# Designing a minibinder against a Salmonella beta strand repeat protein

The binder covers a surface of loops rich in threonine, asparagine and glycine and dotted with acidic side chains. These belong to the target, an autotransporter-associated beta strand repeat-containing protein from Salmonella enterica.

Target sequence: ILTQQDGSTLTADLTATSGPAIRAKNVNLDGTLNVASPASQEPIRSTDDLISLALIESDNAISGDFDDITINGNAMNPDAFITVVGQKNVNDTHYDLVETLTWYADRDNAAIDAHGTFNLADADDSFTVNTVLENVDANSGWNGQSLTKTGAGTLILNAENTYTGSTTISEGTLIATNVEALGTGNVTDNATLEMNTGGDFDNAISGSGQVVKSGDKTLTLSGANSYSGATT

Starting binder: SLGPGEAAIAYYKLMPEILATKQAMSQQLQDMQDQADEKSPEDNQAIKDFGDELFAYRKEVRELIEEFKEALEAQ

Computed backbone of the complex, before any changes:
Amino acid sequence: ILTQQDGSTLTADLTATSGPAIRAKNVNLDGTLNVASPASQEPIRSTDDLISLALIESDNAISGDFDDITINGNAMNPDAFITVVGQKNVNDTHYDLVETLTWYADRDNAAIDAHGTFNLADADDSFTVNTVLENVDANSGWNGQSLTKTGAGTLILNAENTYTGSTTISEGTLIATNVEALGTGNVTDNATLEMNTGGDFDNAISGSGQVVKSGDKTLTLSGANSYSGATT
Amino acid sequence: SLGPGEAAIAYYKLMPEILATKQAMSQQLQDMQDQADEKSPEDNQAIKDFGDELFAYRKEVRELIEEFKEALEAQ
């Protein structure tokens, strides 16, 4: 029997490489899960770099959940576009520690609310989303449908995304690698939108930013466009 | 499949209607989002369903355009 008391802290090492850290007949969760992560790691560069760690296996359905999740003893950054969540399987007999896009954080036990803001603060920062971004449930701070890119760095969208809200580029570069990458909503480009694809791009583009075409294939812009930046 | 002359005629007749339909669907999606209660599961599901329809329609149009291009290049 494993019982995690209210006010207690269980520490899990994110670099663990084998089997569940805890195996018990009955598991009752409360208190804090603290994620230990090495101070010097390679930057996470894409959704392909996100990991999942089996933490708990229970013979019977796990009762309760952690009240809070911390990293290296500190509160999770609510502005991060990647976070760590606690995920139960469908039968509640497995508990995994999962790195995920904050976009999907509300699906699991998370210390922060889901949001659609990708802030890549440094100009040399880059992140690639290979997973589909679809509408999720709204919360008090986000409609669950809109993507905001900010910071000087580069966000790359590789999937055929189905989110219906607006895409807003406030700073830096957003690279779309296919014509469905920006969902079905309008695009407000106030910085740089790079289209590294061919085909027919239907989304309406507005704003003060520039649109850059890259790659070898021909791109057609067929939306109701009103952006004022350069097209290259 | 169409021959080059038939492809040109079909393209000329169909493309204005296709473009008008895409614009109307895009506007309807925006209207639905502007009128929605963000906390209503029914409104959010209707928005998602219509967005998926628009997504699928855009893909069908792209496939049709490629069909016309191939027919025109077959000469």

The binder has 75 residues, so every three-digit residue number below belongs to the target. All structures and outcomes come from comparing computed models, and none was measured. Each variant is made from the best design so far, the incumbent, and judged against it. Its replacements carry forward only if it takes the incumbent's place.

1. What does Glu38→Pro + Arg58→Gln do to the starting design? It brings a predicted loss. Glu38, in a binder loop, rests against target Asn143, while Arg58, on helix 3, forms a salt bridge with Asp202 and a hydrogen bond with Asn203. Glutamine lacks the charge for that bridge, but the variant cannot be placed reliably, and either replacement could be responsible.

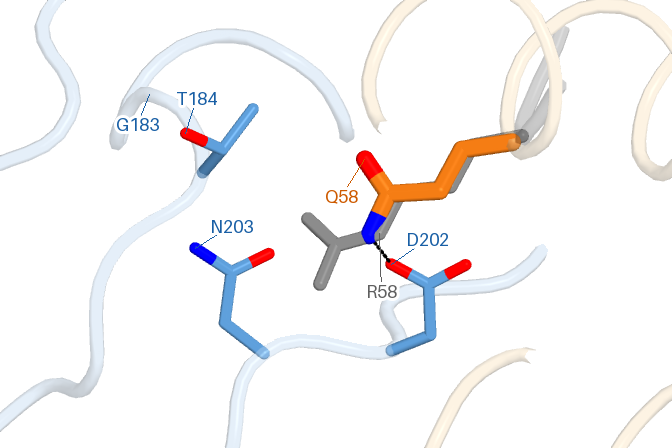
Arg58→Gln is shown with the old side chain in gray, the new one in orange, and target Gly183, Thr184, Asp202 and Asn203 in blue. Throughout, dashed lines are the polar contacts of just the one model drawn; only those that persist from model to model count as bonds in the text.

2. How does Arg58→Tyr fare alone? It is predicted to bind more weakly. No dependable complex emerges, but a neutral ring is plausibly a poor substitute for a flexible, positive side chain beside Asp202.

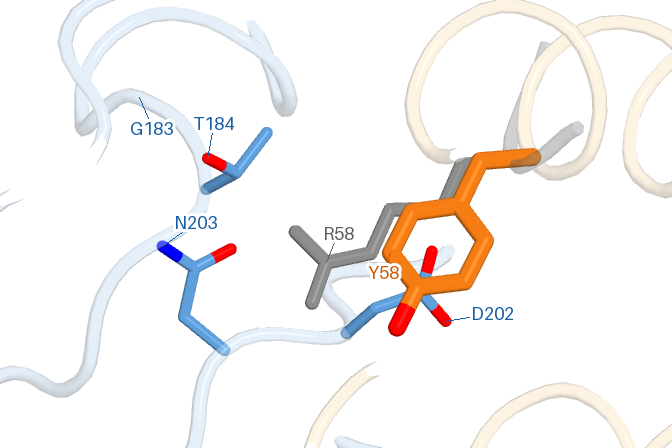
Arg58→Tyr is overlaid on the incumbent's pose near target Asp202 and Asn203.

3. What follows from Lys48→Arg + Phe55→Tyr, both on helix 3? A large predicted loss. Lys48 only grazes the target, whereas Phe55 lies against Glu160, Thr162, Glu180 and Thr184. That makes the added hydroxyl the likelier cause, though the replacements are not separated and their contacts are uncertain.

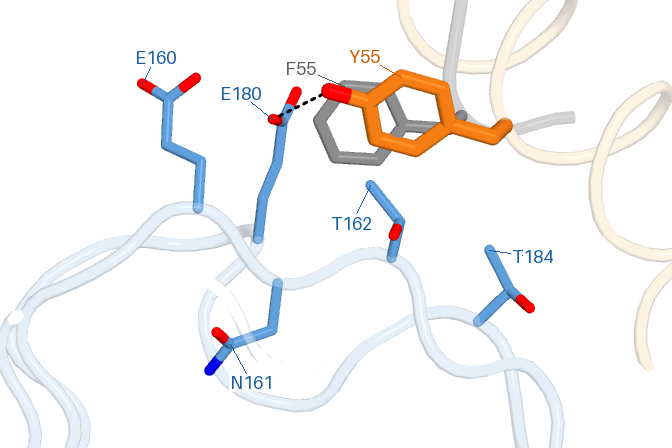
Phe55→Tyr appears with target Glu160, Thr162, Glu180 and Thr184.

4. What is the effect of Leu29→Ile on helix 2? Predicted binding weakens. Leucine nestles against Thr164 and Thr184, and the variant finds no convincing position on the target. Isoleucine is equally large but branches closer to the backbone, so shape may matter here.

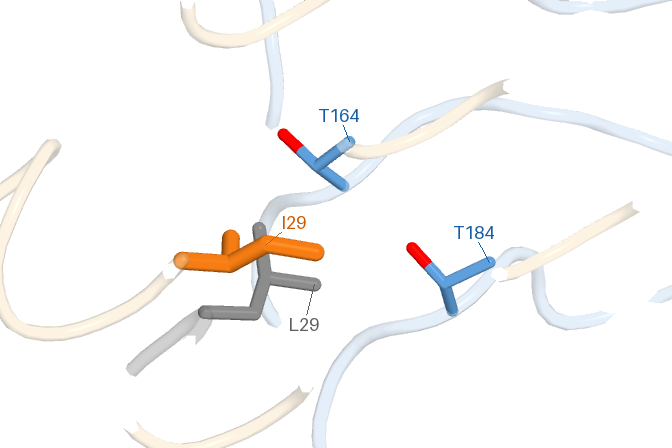
Leu29→Ile appears with target Thr164 and Thr184.

5. How does Leu29→Gln + Gln30→Thr compare? Predicted binding is about unchanged, and the incumbent stays. Gln29 still touches Thr164 and makes hydrogen bonds to its backbone and to the backbone and side chain of Thr184. Thr30 gives up the hydrogen bond to Asn186, so the effects may cancel.

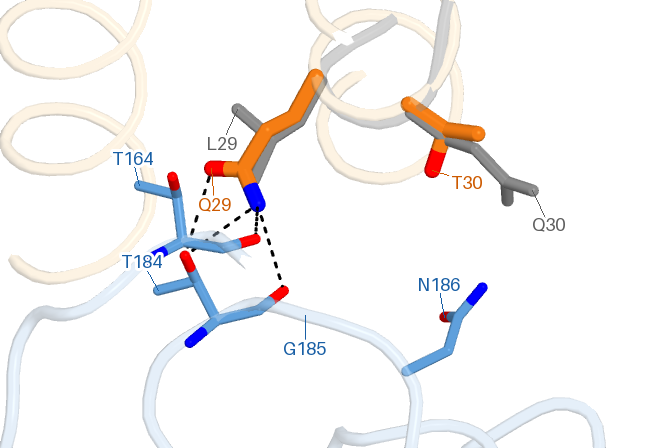
Leu29→Gln + Gln30→Thr is drawn with target Thr164, Thr184 and Asn186.

6. What happens with Leu54→Phe + Arg62→Glu on helix 3? The prediction stays roughly level. Position 54 moves from Thr184 to Asp202, and position 62 exchanges salt bridges with Glu180 and Asp202 for a like charge near Glu180. The binder shifts, losing Gln33's hydrogen bonds to Gln145 and Thr164 but bringing Ser26 and Gln27 to Ala224, which may compensate.

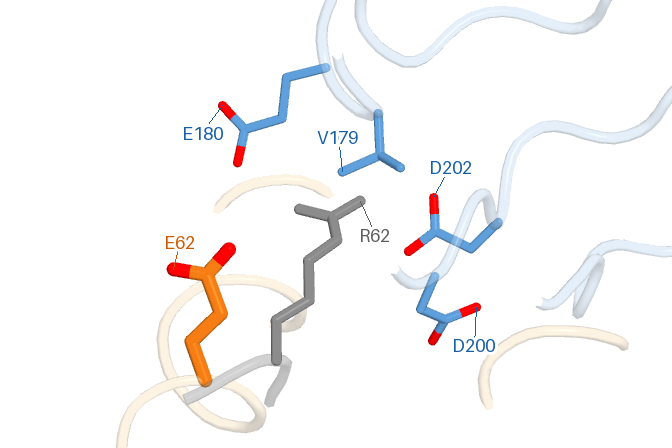
Arg62→Glu is drawn with target Val179, Glu180, Asp200 and Asp202.

7. What does Ile65→Phe do further along helix 3? It makes little predicted difference. Isoleucine merely brushes Asp200 and phenylalanine finds no lasting partner, suggesting a peripheral position.

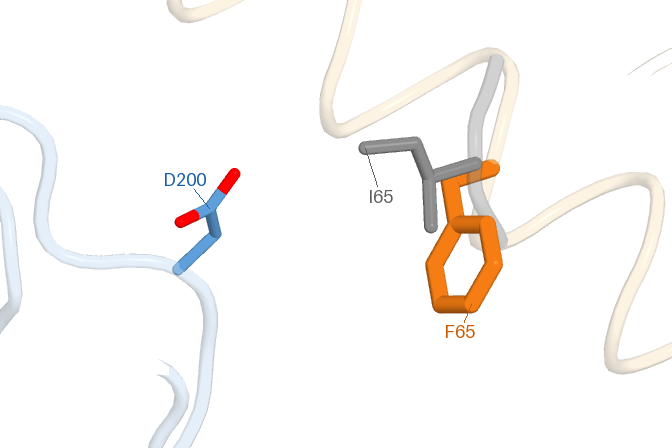
Ile65→Phe is shown with target Asp200.

8. How does Phe55→Arg fare? It is predicted to bind more tightly and becomes the incumbent. Arginine keeps the ring's contacts with Thr162 and Thr184 and adds a salt bridge to Glu180. A long chain with a positive tip seems to suit this mix of threonines and acids. Elsewhere, Lys22 gains a hydrogen bond to Ser222, while Arg58 loses its bridge to Asp202.

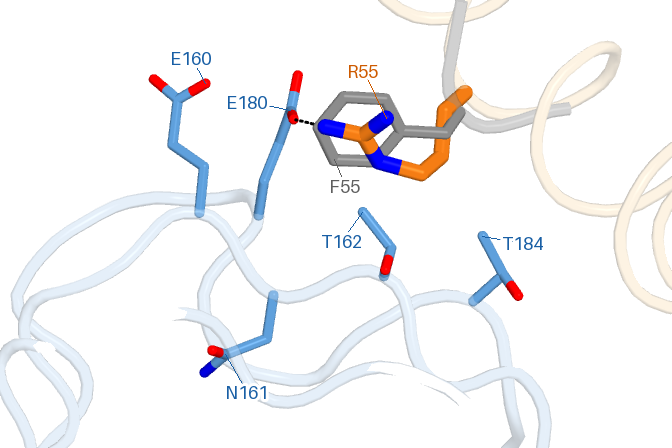
Phe55→Arg appears with target Glu160, Thr162, Glu180 and Thr184.

9. What comes of Ser26→Gln on helix 2? Predicted binding holds steady, so serine stays. Serine has no consistent partner, whereas the longer glutamine reaches the backbone of Thr184 with a hydrogen bond. Arg58 gains bridges to Glu180 and Asp202 as Lys59 loses one to Glu180, so added contacts need not mean improvement.

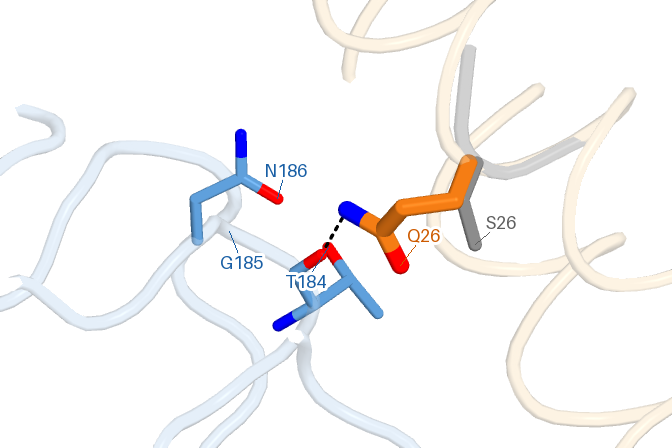
Ser26→Gln appears with target Thr184, Gly185 and Asn186.

10. Where does Arg55→Gln + Arg58→Ile lead? To a large predicted loss. The incumbent's Arg55 pairs with Glu180, and its Arg58 leans on Asp202. Removing both positive charges probably weakens attraction to this acidic patch, though the new complex is too uncertain to inspect.

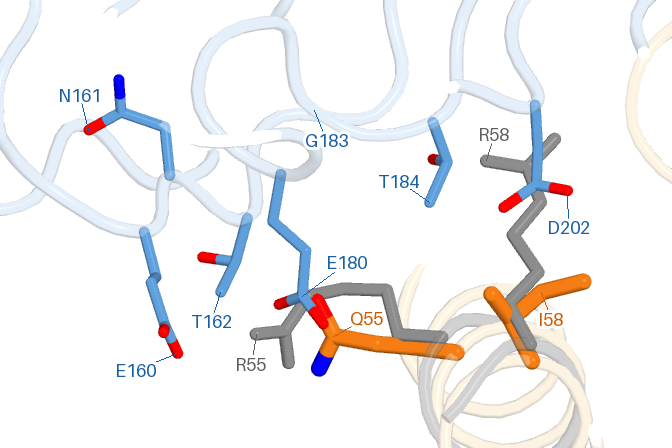
Arg55→Gln + Arg58→Ile is overlaid on the incumbent's pose near target Glu160, Glu180 and Asp202.

11. What about Arg58→Met + Ile65→Phe? It is predicted to bind far more weakly, with no trustworthy placement. Since Ile65→Phe alone changes little in the starting design, suspicion falls on methionine, which offers length but no charge beside Asp202.

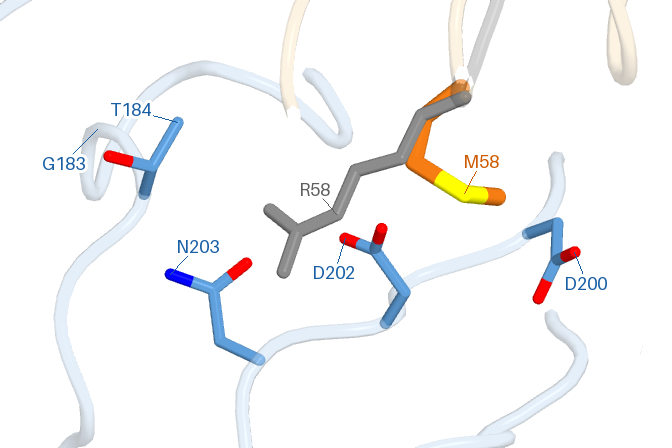
Arg58→Met is drawn with target Asp200, Asp202 and Asn203.

12. How does Leu29→Val + Glu38→Val turn out? It gives a predicted loss. Val29 touches Thr164 but no longer Thr184, and position 38 moves from Asn143 to Ala138. Arg55 and Lys59 both lose their bridges to Glu180. Valine branches early like isoleucine, which fits the shape argument at position 29, although Val38 may contribute.

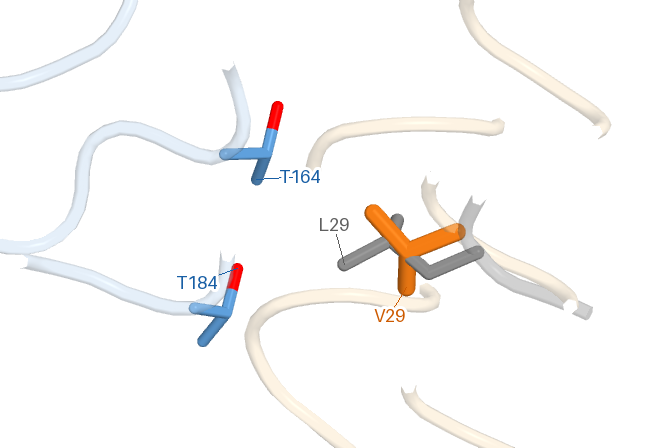
Leu29→Val is drawn with target Thr164 and Thr184.

13. What results from Gln33→Leu + Arg62→Lys? The variant is predicted to bind more weakly. On helix 2, leucine cannot make glutamine's hydrogen bonds to Gln145 and Thr164, and settles against Gly165. Lys62 keeps the bridge to Asp202 but not the one to Glu180. Either sacrifice could explain the result.

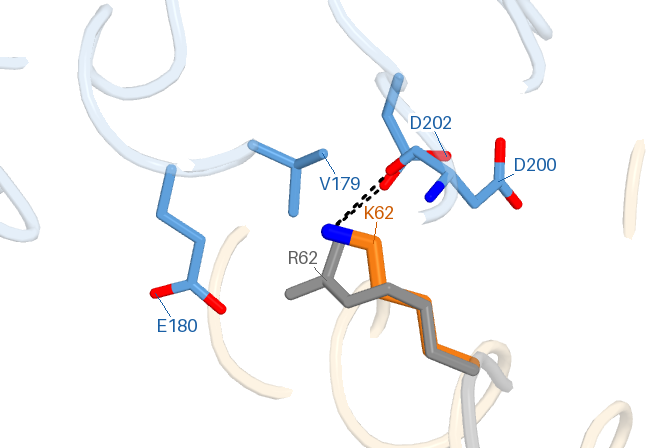
Arg62→Lys is shown with target Val179, Glu180, Asp200 and Asp202.

14. What does Ile47→Lys + Lys59→Phe do on helix 3? The outcome is a predicted loss. Position 47 trades nonpolar contact with Thr164 for a hydrogen bond to Gln145. Phe59 makes no stable contact where lysine bridges Glu160 and Glu180, and new bridges from Arg58 apparently do not make up the difference.

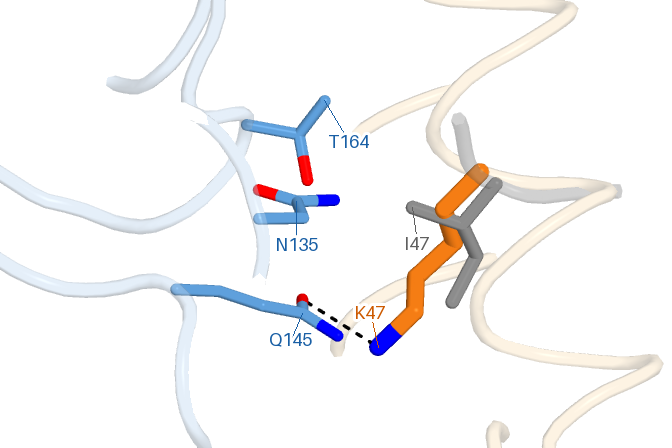
Ile47→Lys is shown with target Asn135, Gln145 and Thr164.

15. How does Gln33→Asp + Arg55→His compare? Predicted binding is far weaker, and the binder's position is unresolved. Aspartate cannot donate hydrogen bonds as Gln33 can near Gln145 and Thr164. Histidine, shorter and mostly neutral, is unlikely to preserve the bridge to Glu180. Both may contribute.

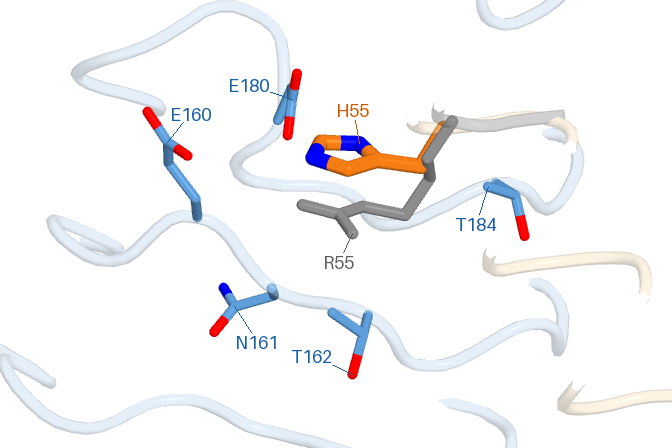
Arg55→His is overlaid on the incumbent's pose near target Glu160, Thr162 and Glu180.

16. What happens with Met15→Asn + Gln33→Asn? A large predicted gain makes this the incumbent. Loop position 15 has no persistent target contact before or after, and Asn33 retains only the hydrogen bond to the backbone of Thr164. Leu29 slips off Thr164 and Arg55 off Thr184, but helix 1 gains contacts: Pro4 meets Gly199 and Lys217, and Gly5 forms a backbone-to-backbone hydrogen bond with Thr218. These may underlie the gain. Contacts at the replaced positions do not explain it, and neither replacement can be credited alone.

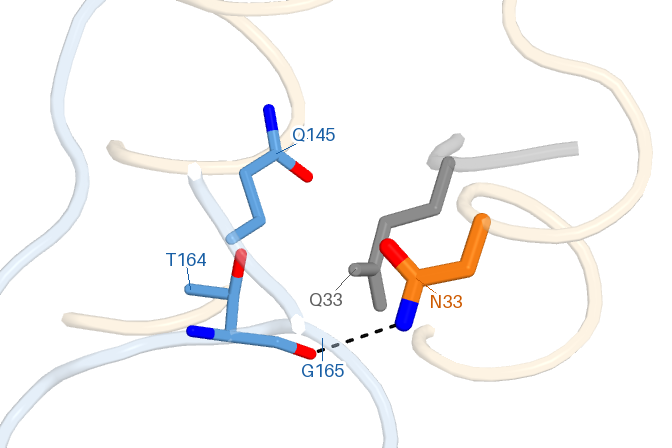
Gln33→Asn appears with target Gln145, Thr164 and Gly165.

The best design overall carries Met15→Asn + Gln33→Asn + Phe55→Arg. Its interface is modelled with confidence, and it is predicted to bind far more tightly than the start.

Final binder: SLGPGEAAIAYYKLNPEILATKQAMSQQLQDMNDQADEKSPEDNQAIKDFGDELRAYRKEVRELIEEFKEALEAQ

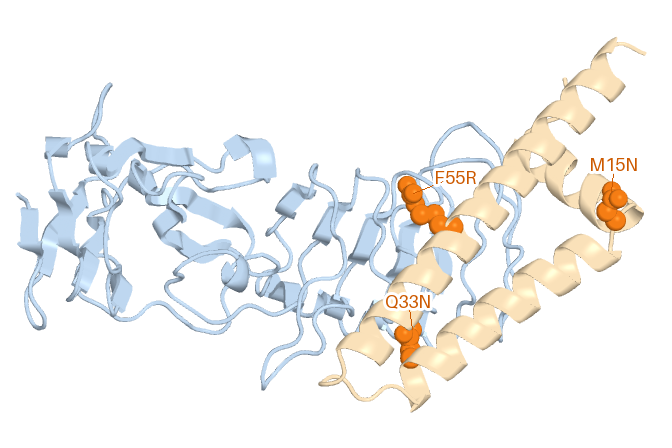
The final complex shows the target in pale blue and the binder in pale orange, with side chains that differ from the start as orange spheres.

The predictions favor long, positive side chains facing the target's Glu160, Glu180, Asp200 and Asp202: arginine at binder positions 55, 58 and 62, and lysine at 22 and 59. The case is clearest at 55 and 58. Lys22 is never varied, and one variant tolerates glutamate at 62 in a shifted pose.

Around target Thr164 and Thr184, the favored design uses Leu29 and Ile47 for nonpolar contact, while the amides of Gln30, Asn33 and Asn44 make hydrogen bonds to Asn186, Thr164 and Gln145 respectively. Asn33 is supported only in company with Asn15. Helix 1 extends the interface, with Pro4, Ala8 and Ile9 providing close nonpolar contact and Gly5, Glu6 and Tyr12 supplying hydrogen bonds.

The predictions discourage uncharged residues at 58 and early-branching ones at 29. Less firmly, since they appear only in paired replacements, they also count against tyrosine, glutamine or histidine at 55, leucine or aspartate at 33, lysine at 47 or 62, and phenylalanine at 59.